# Tuning a nanobody against a type VI secretion system protein from Pseudomonas viridiflava

Target sequence: TPFADPATRAWVAASVMPHLQTNSAPRKVEVADTQPAWEVALEAALPILRKDGLKAAVQLLKQGLQKAQGGRARFFWQFALARLCFVAKKYELAKAQLETLDQTLQESGLHAWEPDLALGVLHLLHSCCELLPQNHVVRERKEEIYRRLCHLGLEVVLE

Starting nanobody sequence: QVQLQESGGGLVQAGGSLRLSCAKSGRSVNIYKMGWFRQAPGKEREFVAAINLFSGSTNYADSVKGRFTILRDKGMNTAYLQMNSLEPEDTAVYYCAASLDGDLLGGDDTFWGQGTQVTVSS

Folding the sequences together gives this model.
């Protein structure tokens, strides 16, 4: 056969028996082991964050954002930036970026097509609100996000 | 503080299957990655599998590829490890790990469970 390697044969078998693919990506030869570029960059930025600070780490992600083609790709790179700020404990900065992403989700209708993305943005945004100094504005925003999480979570569960 | 609770371990014959679960509880913390490690008696703890809770991307140790599958629930609070075609060499205590930053082996934001025993008899 052109593929003597057992992992390659397992990938082929998983690809032609779709009824065995329930809740996860196919058991390909881990071709999907190749992470999206934004994910690779975020993980590479974490040691830089620890050694050289947030500004240095952000530059790595900004380079990827500048090269991103299309709104969906730019969304993921912007999420990676927000996540980096969150890990750096810059919750006001992370929140600002996540608010922009939330607006993008709502304006594009992407939340209807990609509920897991919407859930991820709202979860992180809620976490930022929990970790910021509490005042009237922050508490009201947190409560609003929580109500949206409940509605989005129920919709995902019901489907 | 985040608490991780493993379940699903036990004794199984070679060729059999088990599913491990790891549930996150405690303080609300946005976990980025979860994974499984294992430690056999007298050996160092070794990586088994990990999943990015946002993207769904998975990674596996070569020794388990094609046999084990890591999964997440939609609520991002539970990770599962489906273990098929188990071999005696898979016998170990299996530990769940969770990370805020994706570095499951290091950093201040990595949390560990207590472990669950998996024993594969020949």
């Amino acid at each position: 056969t052109p593929f003597a390697d057992p992992a390659t044969r397992a990938w082929v078998a998983a690809s032609v028996m779709p009824h065995l693919q329930t809740n996860s990506a196919p058991r390909k030869v881990e071709v999907a082991d190749t992470q999206p570029a934004w994910e690779v960059a975020l993980e590479a930025a974490l040691p830089i964050l620890r050694k050289d600070g947030l500004k240095a780490a952000v530059q790595l992600l900004k380079q990827g954002l500048q090269k991103a083609q299309g709104g969906r790709a730019r969304f993921f790179w912007q999420f990676a930036l927000a996540r980096l700020c969150f890990v750096a404990k810059k919750y006001e900065l992370a929140k600002a970026q996540l608010e922009t992403l939330d607006q993008t989700l709502q304006e594009s209708g992407l939340h209807a097509w990609e509920p897991d993305l919407a859930l991820g943005v709202l979860h992180l945004l809620h976490s930022c609100c929990e970790l910021l100094p509490q005042n009237h504005v922050v508490r009201e925003r947190k409560e609003e996000i929580y109500r949206r999480l409940c509605h989005l979570g129920l919709e995902v569960v019901l489907e | 503080q985040v608490q991780l609770q493993e379940s699903g371990g036990g004794l199984v014959q070679a060729g059999g299957s088990l599913r491990l679960s790891c549930a996150k509880s405690g303080r609300s913390v946005n976990i980025y990655k979860m994974g499984w490690f294992r430690q056999a008696p007298g050996k160092e703890r070794e990586f088994v599998a990990a999943i990015n809770l946002f993207s769904g991307s998975t990674n596996y140790a070569d020794s388990v590829k094609g046999r084990f599958t890591i999964l997440r629930d939609k609520g991002m609070n539970t990770a599962y490890l489906q273990m098929n075609s188990l071999e005696p060499e898979d016998t170990a205590v299996y530990y769940c790990a969770a990370s805020l930053d994706g570095d499951l082996l290091g950093g201040d934001d990595t949390f560990w469970g207590q472990g669950t025993q998996v024993t594969v008899s020949s």

The target is a type VI secretion system domain-containing protein from Pseudomonas viridiflava, possibly just one domain of it. The binder is a 122-residue nanobody, numbered sequentially rather than by an antibody scheme. All structures and effects of mutations here are computed, not measured.

The site is mostly helical. It includes a hydrophobic patch around Trp38, Phe76 and Phe79, the acidic pair Glu39 and Glu43, a stretch bearing Arg83, Phe86 and Val87, and a helical surface from Asp116 to Leu131. Each mutant is compared with its parent, the best design so far, and a mutation is carried forward only if it improves on that parent.

## The CDR1 and CDR2 loops

Y32I replaces a CDR1 tyrosine that rests against the target's Leu42 and Arg83. With this mutation, the binder is predicted to bind less avidly. The mutant cannot be placed on the target with confidence, so its contacts are unknown. A short, branched isoleucine may be unable to cover the surface that a flat ring does. Tyr32 stays.

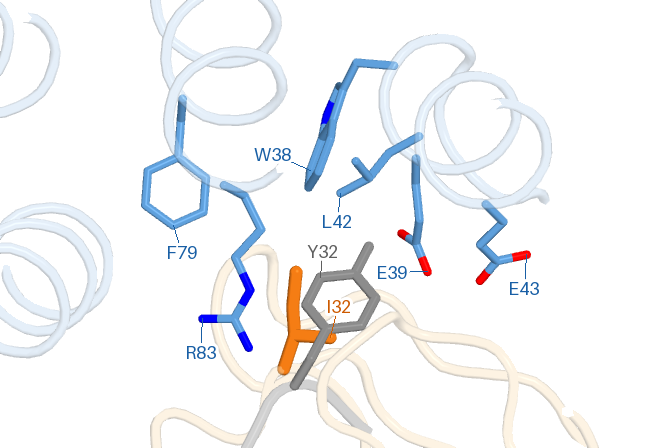
Y32I, with the old side chain in gray, the new one in orange, and target residues including Leu42 and Arg83 in blue. These views use one predicted model apiece and draw its polar contacts as dashes; only those that persist from model to model count as bonds in the text.

S57H changes a CDR2 serine that hydrogen-bonds to the target's Glu39. Modeling suggests that the binder retains its affinity. His57 lies against target Gln35 instead, the binder shifts, and its Asp103 loses a salt bridge to target Arg50. The new packing may offset the lost polar contacts, but with no net gain Ser57 is kept.

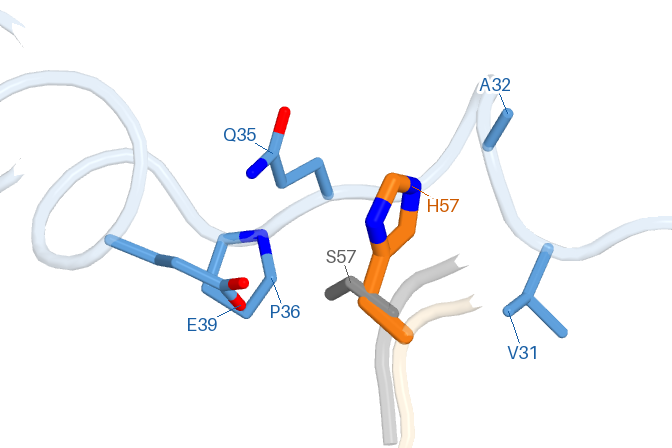
S57H beside target residues Gln35, Pro36 and Glu39.

S28A removes the hydroxyl from a CDR1 serine that only grazes the target's Glu130. In the prediction, this mutant is probably indistinguishable from the parent. Although the pose moves, Ala28 has the same marginal contact, which suggests that the hydroxyl contributes little. The parent is unchanged.

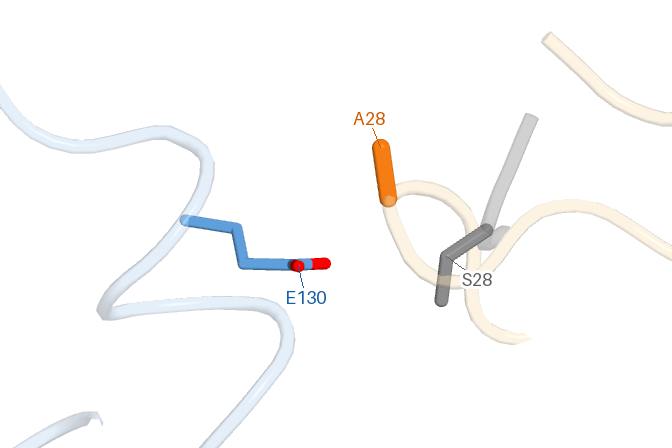
S28A near the target's Glu130.

N30A shortens a well-connected CDR1 residue. Asn30 hydrogen-bonds to the target's Arg83 through side chain and backbone, and touches target Phe86 and Leu124. With N30A, the model indicates, the binder may well bind more avidly. In an adjusted pose, Ala30 sits against target His123 and Leu124 and makes a backbone hydrogen bond to Ser127, while the binder's framework Met76 also reaches His123. A smaller side chain plausibly lets the loop settle against this helix, which would outweigh the bonds given up. N30A is carried forward.

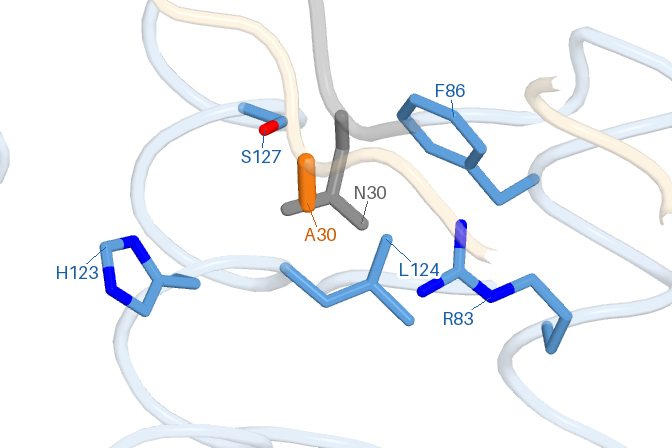
N30A among target residues Arg83, Phe86, His123, Leu124 and Ser127.

Y32W enlarges the ring that lies on the target's Leu42 and Arg83. Modeled affinity stays about level with that of the N30A parent. Trp32 keeps those neighbors and adds target Trp38 and Phe79. Elsewhere, binder Lys65 gains a salt bridge to target Glu30, and binder Asn52 stops packing against target Glu39. Taken with Y32I, this suggests that an aromatic ring matters here but extra ring area does not. The mutation is set aside.

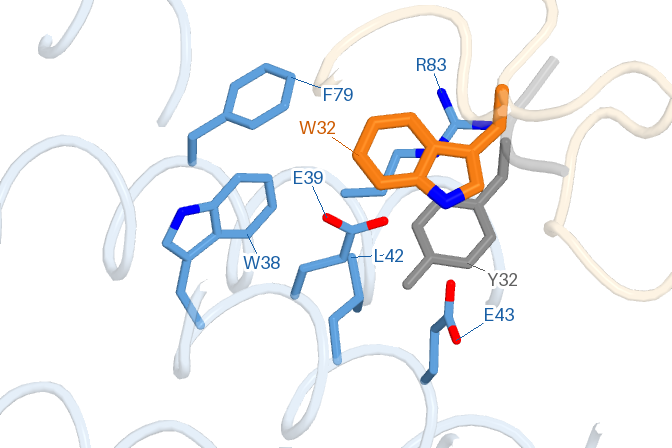
Y32W with target residues Trp38, Leu42, Phe79 and Arg83.

A30Y puts a large ring in place of the methyl group that meets the target's His123 and Leu124. The prediction flags this mutant as far looser than the parent. Tyr30 keeps the alanine's contacts and adds target Arg83, but the binder is repositioned. Its Met76 leaves target Gly120, and its Phe37 and Leu105 meet target Phe3 and Val12, respectively. The ring's bulk probably forces a poorer overall fit, so Ala30 remains.

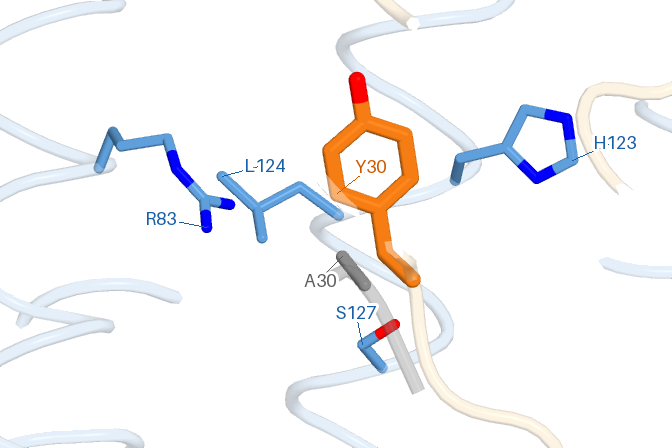
A30Y against target residues Arg83, His123, Leu124 and Ser127.

G56S adds a side chain to a CDR2 glycine that brushes the target's Ala32. With G56S, the binder is expected to bind much as before. The pose changes and Ser56 finds no consistent partner, so this position seems to add little to the interface. Gly56 is retained.

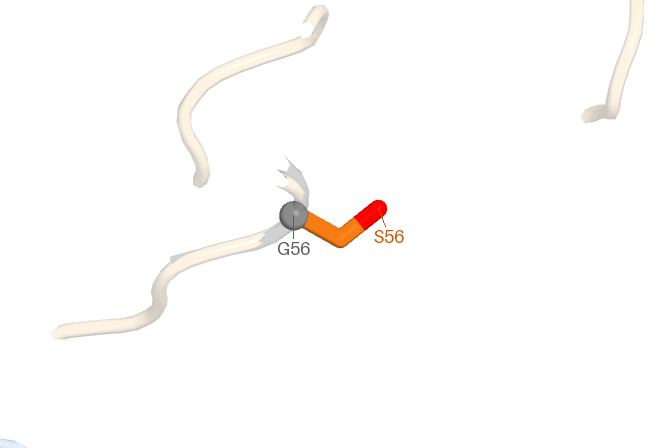
G56S, with the old binder laid onto the new pose and no target residue close enough to draw.

S28Q lengthens a serine that now skims the target's His126, Ser127 and Glu130. Modeling suggests essentially unchanged affinity. Gln28 reaches far enough to lie against Glu130, and the binder's Val29 picks up target Leu131. These contacts may be too peripheral to repay the cost of ordering a flexible side chain, and Ser28 stays.

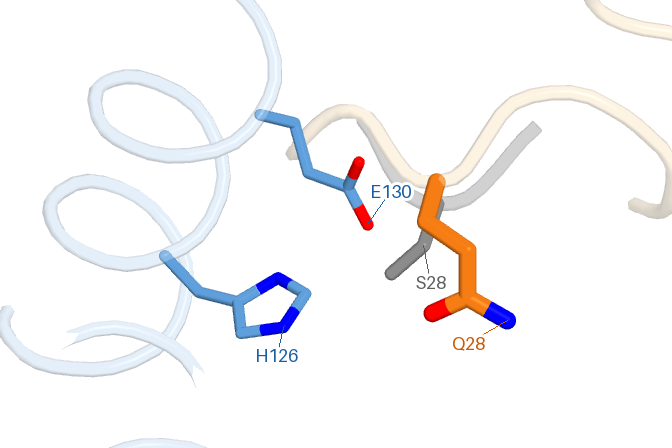
S28Q next to the target's His126 and Glu130.

## The hydrophobic patch

F54W enlarges the CDR2 ring nestled among the target's Trp38, Phe76, Phe79, Leu117 and Gly120. The computed complex is probably looser than the parent's. Trp54 keeps the aromatic neighbors and Gly120 but loses Leu117. As the binder moves, its Met76 leaves target His123 and its Leu100 loses a backbone hydrogen bond to target Arg83. The patch appears sized for a phenyl ring, with the larger indole displacing the binder. Phe54 is kept.

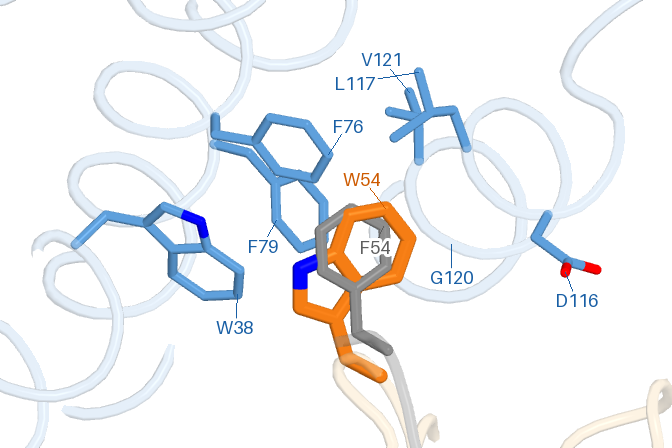
F54W among target residues Trp38, Phe76, Phe79, Leu117 and Gly120.

## Around the target's Phe86 and Val87

D101T removes the charge from a CDR3 aspartate that, in this parent, leans on the target's Val87. With D101T, the binder is predicted to hold the target less avidly. Thr101 still touches Val87. In the shifted pose, binder Ser28 meets target Glu130 and binder Met76 parts from target His123. The local contacts do not explain the loss, though attraction to target Arg50, the aspartate's salt-bridge partner in the starting design, may play a part. Asp101 stays.

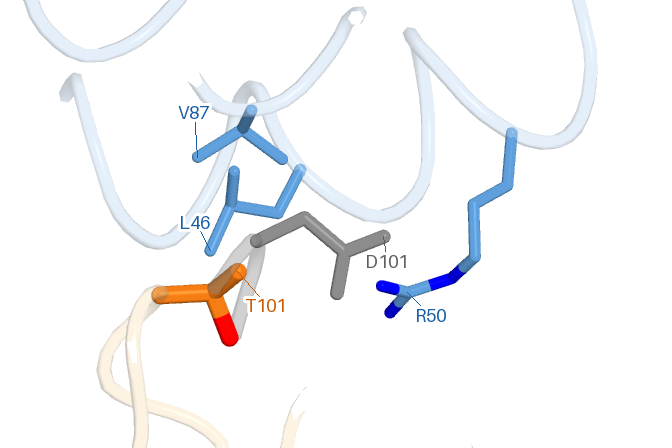
D101T near target residues Leu46, Arg50 and Val87.

V29I adds one carbon to a CDR1 valine that hardly reaches the target's Phe86 and Ser127. Modeling suggests that the binder gains affinity. The pose adjusts, and Ile29 rests against target Ser127 and Leu131. The extra length probably closes a gap, giving the leucine a nonpolar partner. V29I joins N30A in the parent.

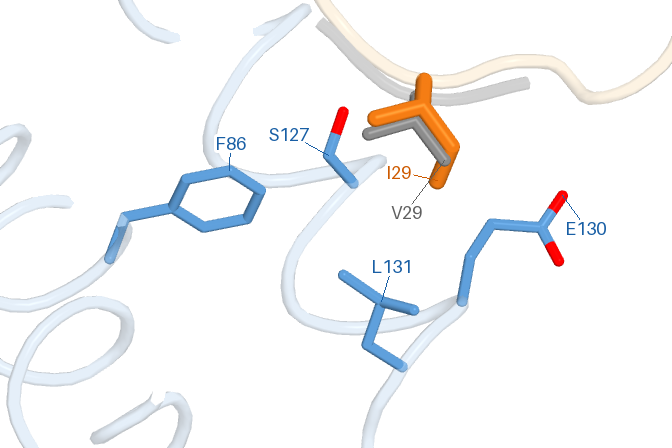
V29I with target residues Phe86, Ser127, Glu130 and Leu131.

L100Q puts a polar side chain on a CDR3 residue whose contact is a backbone hydrogen bond to the target's Arg83. This mutant is computed to be much looser than the parent. Gln100 keeps that bond, but the binder moves: its Ile29 leaves target Ser127, and its Ala30 loses a backbone hydrogen bond to Arg83 that is present in this parent. The leucine may support the arrangement of the binder's own loops, a role that target contacts would not reveal. Leu100 remains.

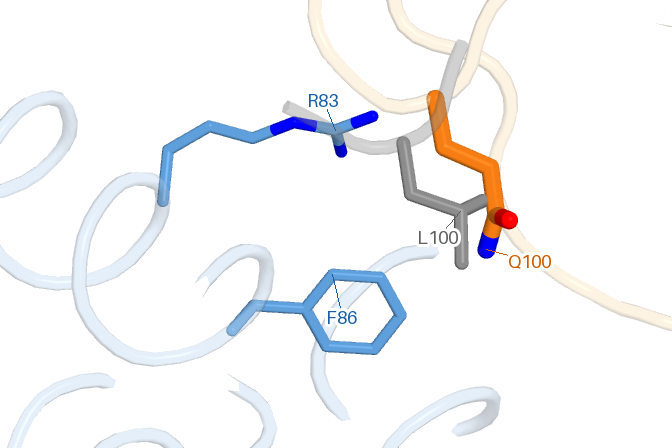
L100Q beside the target's Arg83 and Phe86.

## The acidic pair

N52R brings a positive charge to CDR2, where Asn52 touches and hydrogen-bonds to the target's Glu39. With N52R, the modeled binder may well bind more avidly. Arg52 forms salt bridges with target Glu39 and Glu43. In the new pose, binder Tyr32 hydrogen-bonds to Glu43, binder Ile29 reaches target Glu130, and binder Ser57 meets target Gln35. In exchange, binder Lys33 loses its salt bridge to Glu43, and binder Ala30 and Leu100 lose their backbone bonds to target Arg83. Arginine's long reach and broad guanidinium group likely suit the neighboring carboxylates well enough to cover these losses. The parent becomes V29I/N30A/N52R.

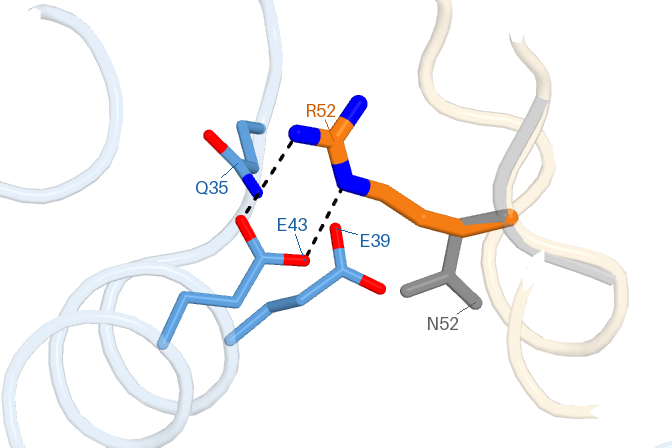
N52R, with the old binder laid onto the new pose, near target residues Gln35, Glu39 and Glu43.

R52K keeps the charge but changes the group that bridges the target's Glu39 and Glu43. Modeling suggests that the binder loses affinity. Lys52 touches these glutamates without forming salt bridges. The binder shifts, its Lys33 regains Glu43, its Ile29 leaves target Ser127 and Glu130, and its Ser57 leaves target Gln35. Charge alone seems insufficient without suitable hydrogen-bond geometry, and Arg52 is kept.

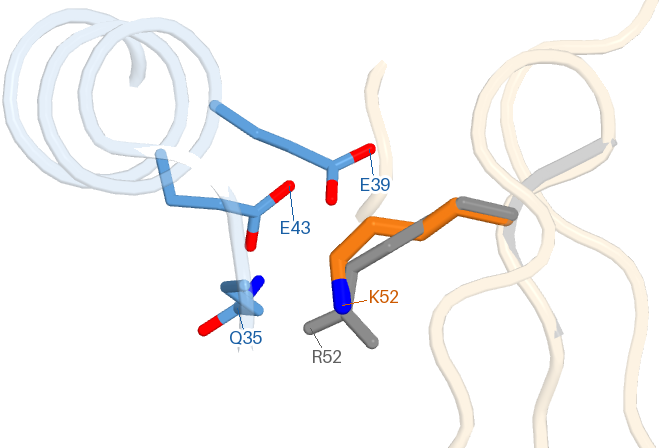
R52K, with the old binder laid onto the new pose, beside target residues Gln35, Glu39 and Glu43.

## Across the binding loops

A30R places a long, charged side chain where alanine fits against the target's His123 and Leu124 and bonds through its backbone to Ser127. The prediction marks it as far looser than the parent. Arg30 trades those contacts for target Phe86. Binder Arg27 loses its hydrogen bond to the backbone of target Glu130, and binder Ile29 comes off Ser127 and Glu130. New salt bridges, from binder Asp101 to target Arg83 and binder Asp103 to target Arg50, do not compensate. As with tyrosine, bulk here probably disturbs the whole pose. Ala30 stays.

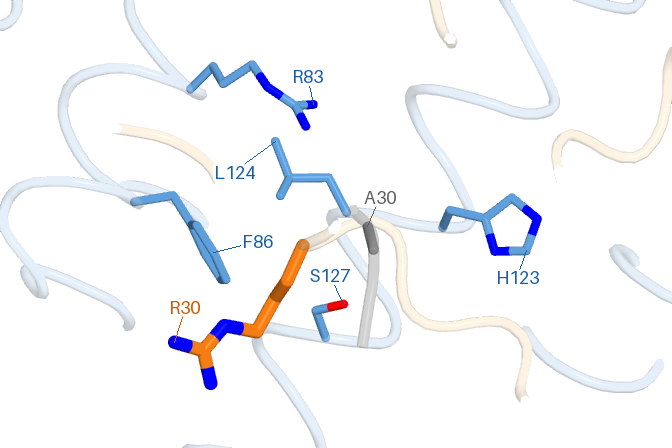
A30R among target residues Arg83, Phe86, His123, Leu124 and Ser127.

L105Q swaps a CDR3 leucine with no lasting target contact for a polar residue. With L105Q, the binder is expected to bind just as before. Gln105 also lacks a regular partner, consistent with a position outside the working interface. The mutation is not adopted.

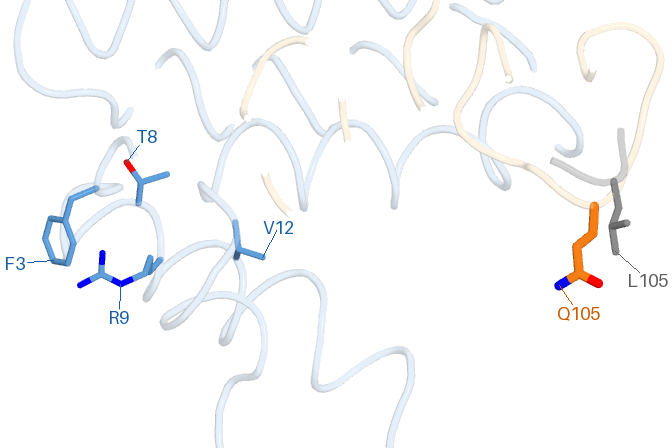
L105Q with target residues Phe3, Thr8, Arg9 and Val12.

S57P replaces the serine that now touches the target's Gln35 and hydrogen-bonds to Glu39. Modeling suggests a large loss of affinity. Pro57 makes only glancing contact with target Pro36 and Glu39, and binder Ile29 slips off target Glu130. Histidine gives up the same hydrogen bond at no evident cost in an earlier parent, so the likelier problem is that proline restricts the backbone and lacks an amide hydrogen. Ser57 remains.

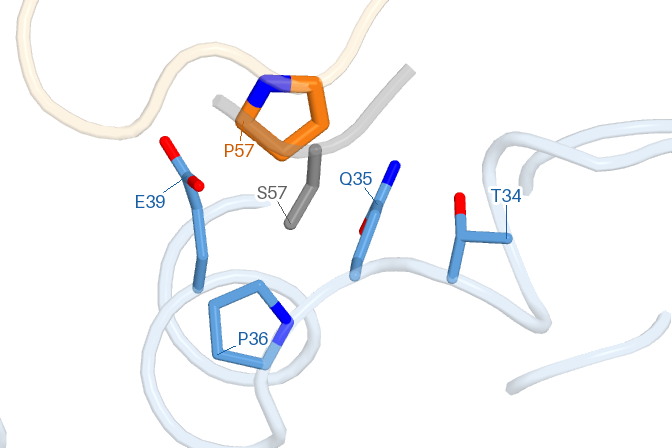
S57P near target residues Thr34, Gln35, Pro36 and Glu39.

R52Y exchanges the arginine paired with the target's Glu39 and Glu43 for a neutral aromatic residue. Its predicted binding is probably indistinguishable from the parent's. Tyr52 lies against these glutamates and hydrogen-bonds to Glu43. In the binder's framework, Gly75 gains a backbone hydrogen bond to target His123, and Met76 touches target Gly120. Arginine and tyrosine both bond directly to Glu43, whereas asparagine and lysine do not, so that link may matter more than charge. Arg52 is retained.

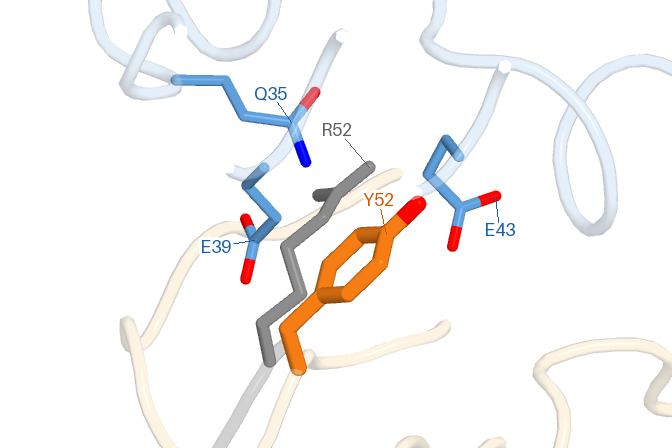
R52Y beside target residues Gln35, Glu39 and Glu43.

## The interface as a whole

The best design is V29I/N30A/N52R. It is predicted to bind far better than the starting nanobody, and its interface is modeled with confidence.

Its sequence: QVQLQESGGGLVQAGGSLRLSCAKSGRSIAIYKMGWFRQAPGKEREFVAAIRLFSGSTNYADSVKGRFTILRDKGMNTAYLQMNSLEPEDTAVYYCAASLDGDLLGGDDTFWGQGTQVTVSS

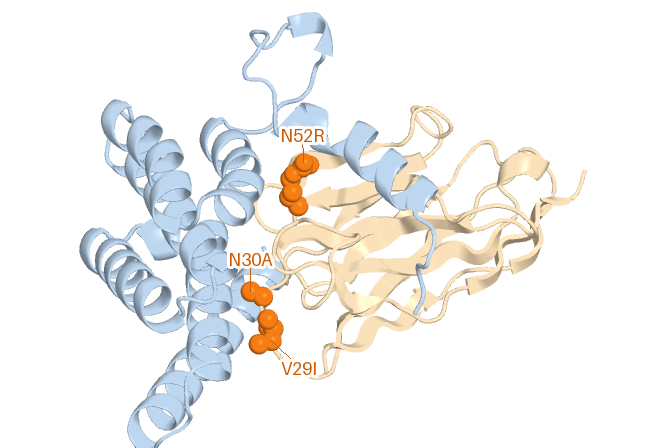
The whole final complex, with the target in pale blue, the binder in pale orange, and the side chains changed by V29I/N30A/N52R as orange spheres.

The predictions favor a binder whose CDR1 fits closely along the target helix from His123 to Leu131. That calls for a small residue, alanine, at binder position 30 and a nonpolar one with isoleucine's reach at 29, while binder Arg27 pairs with target Glu130. The target's Glu39 and Glu43 favor a long hydrogen-bond donor at binder position 52, either arginine or tyrosine, with binder Ser55 and Ser57 also bonding to Glu39. The hydrophobic patch prefers phenylalanine to tryptophan at binder position 54, whereas position 32 accepts either tyrosine or tryptophan. The binder's Leu100 and Asp101 are best left in place, and its framework Lys74 and Met76 add packing against target Val156 and Leu119, respectively.

The largest predicted penalties come from bulk at binder position 30, proline at 57 and glutamine at 100. Isoleucine at 32 and lysine in place of Arg52 are also unfavorable, while the mutations tried at 28, 56 and 105 make little difference. Because a single mutation often moves the whole binder on this target, a new contact is best judged together with what is lost elsewhere.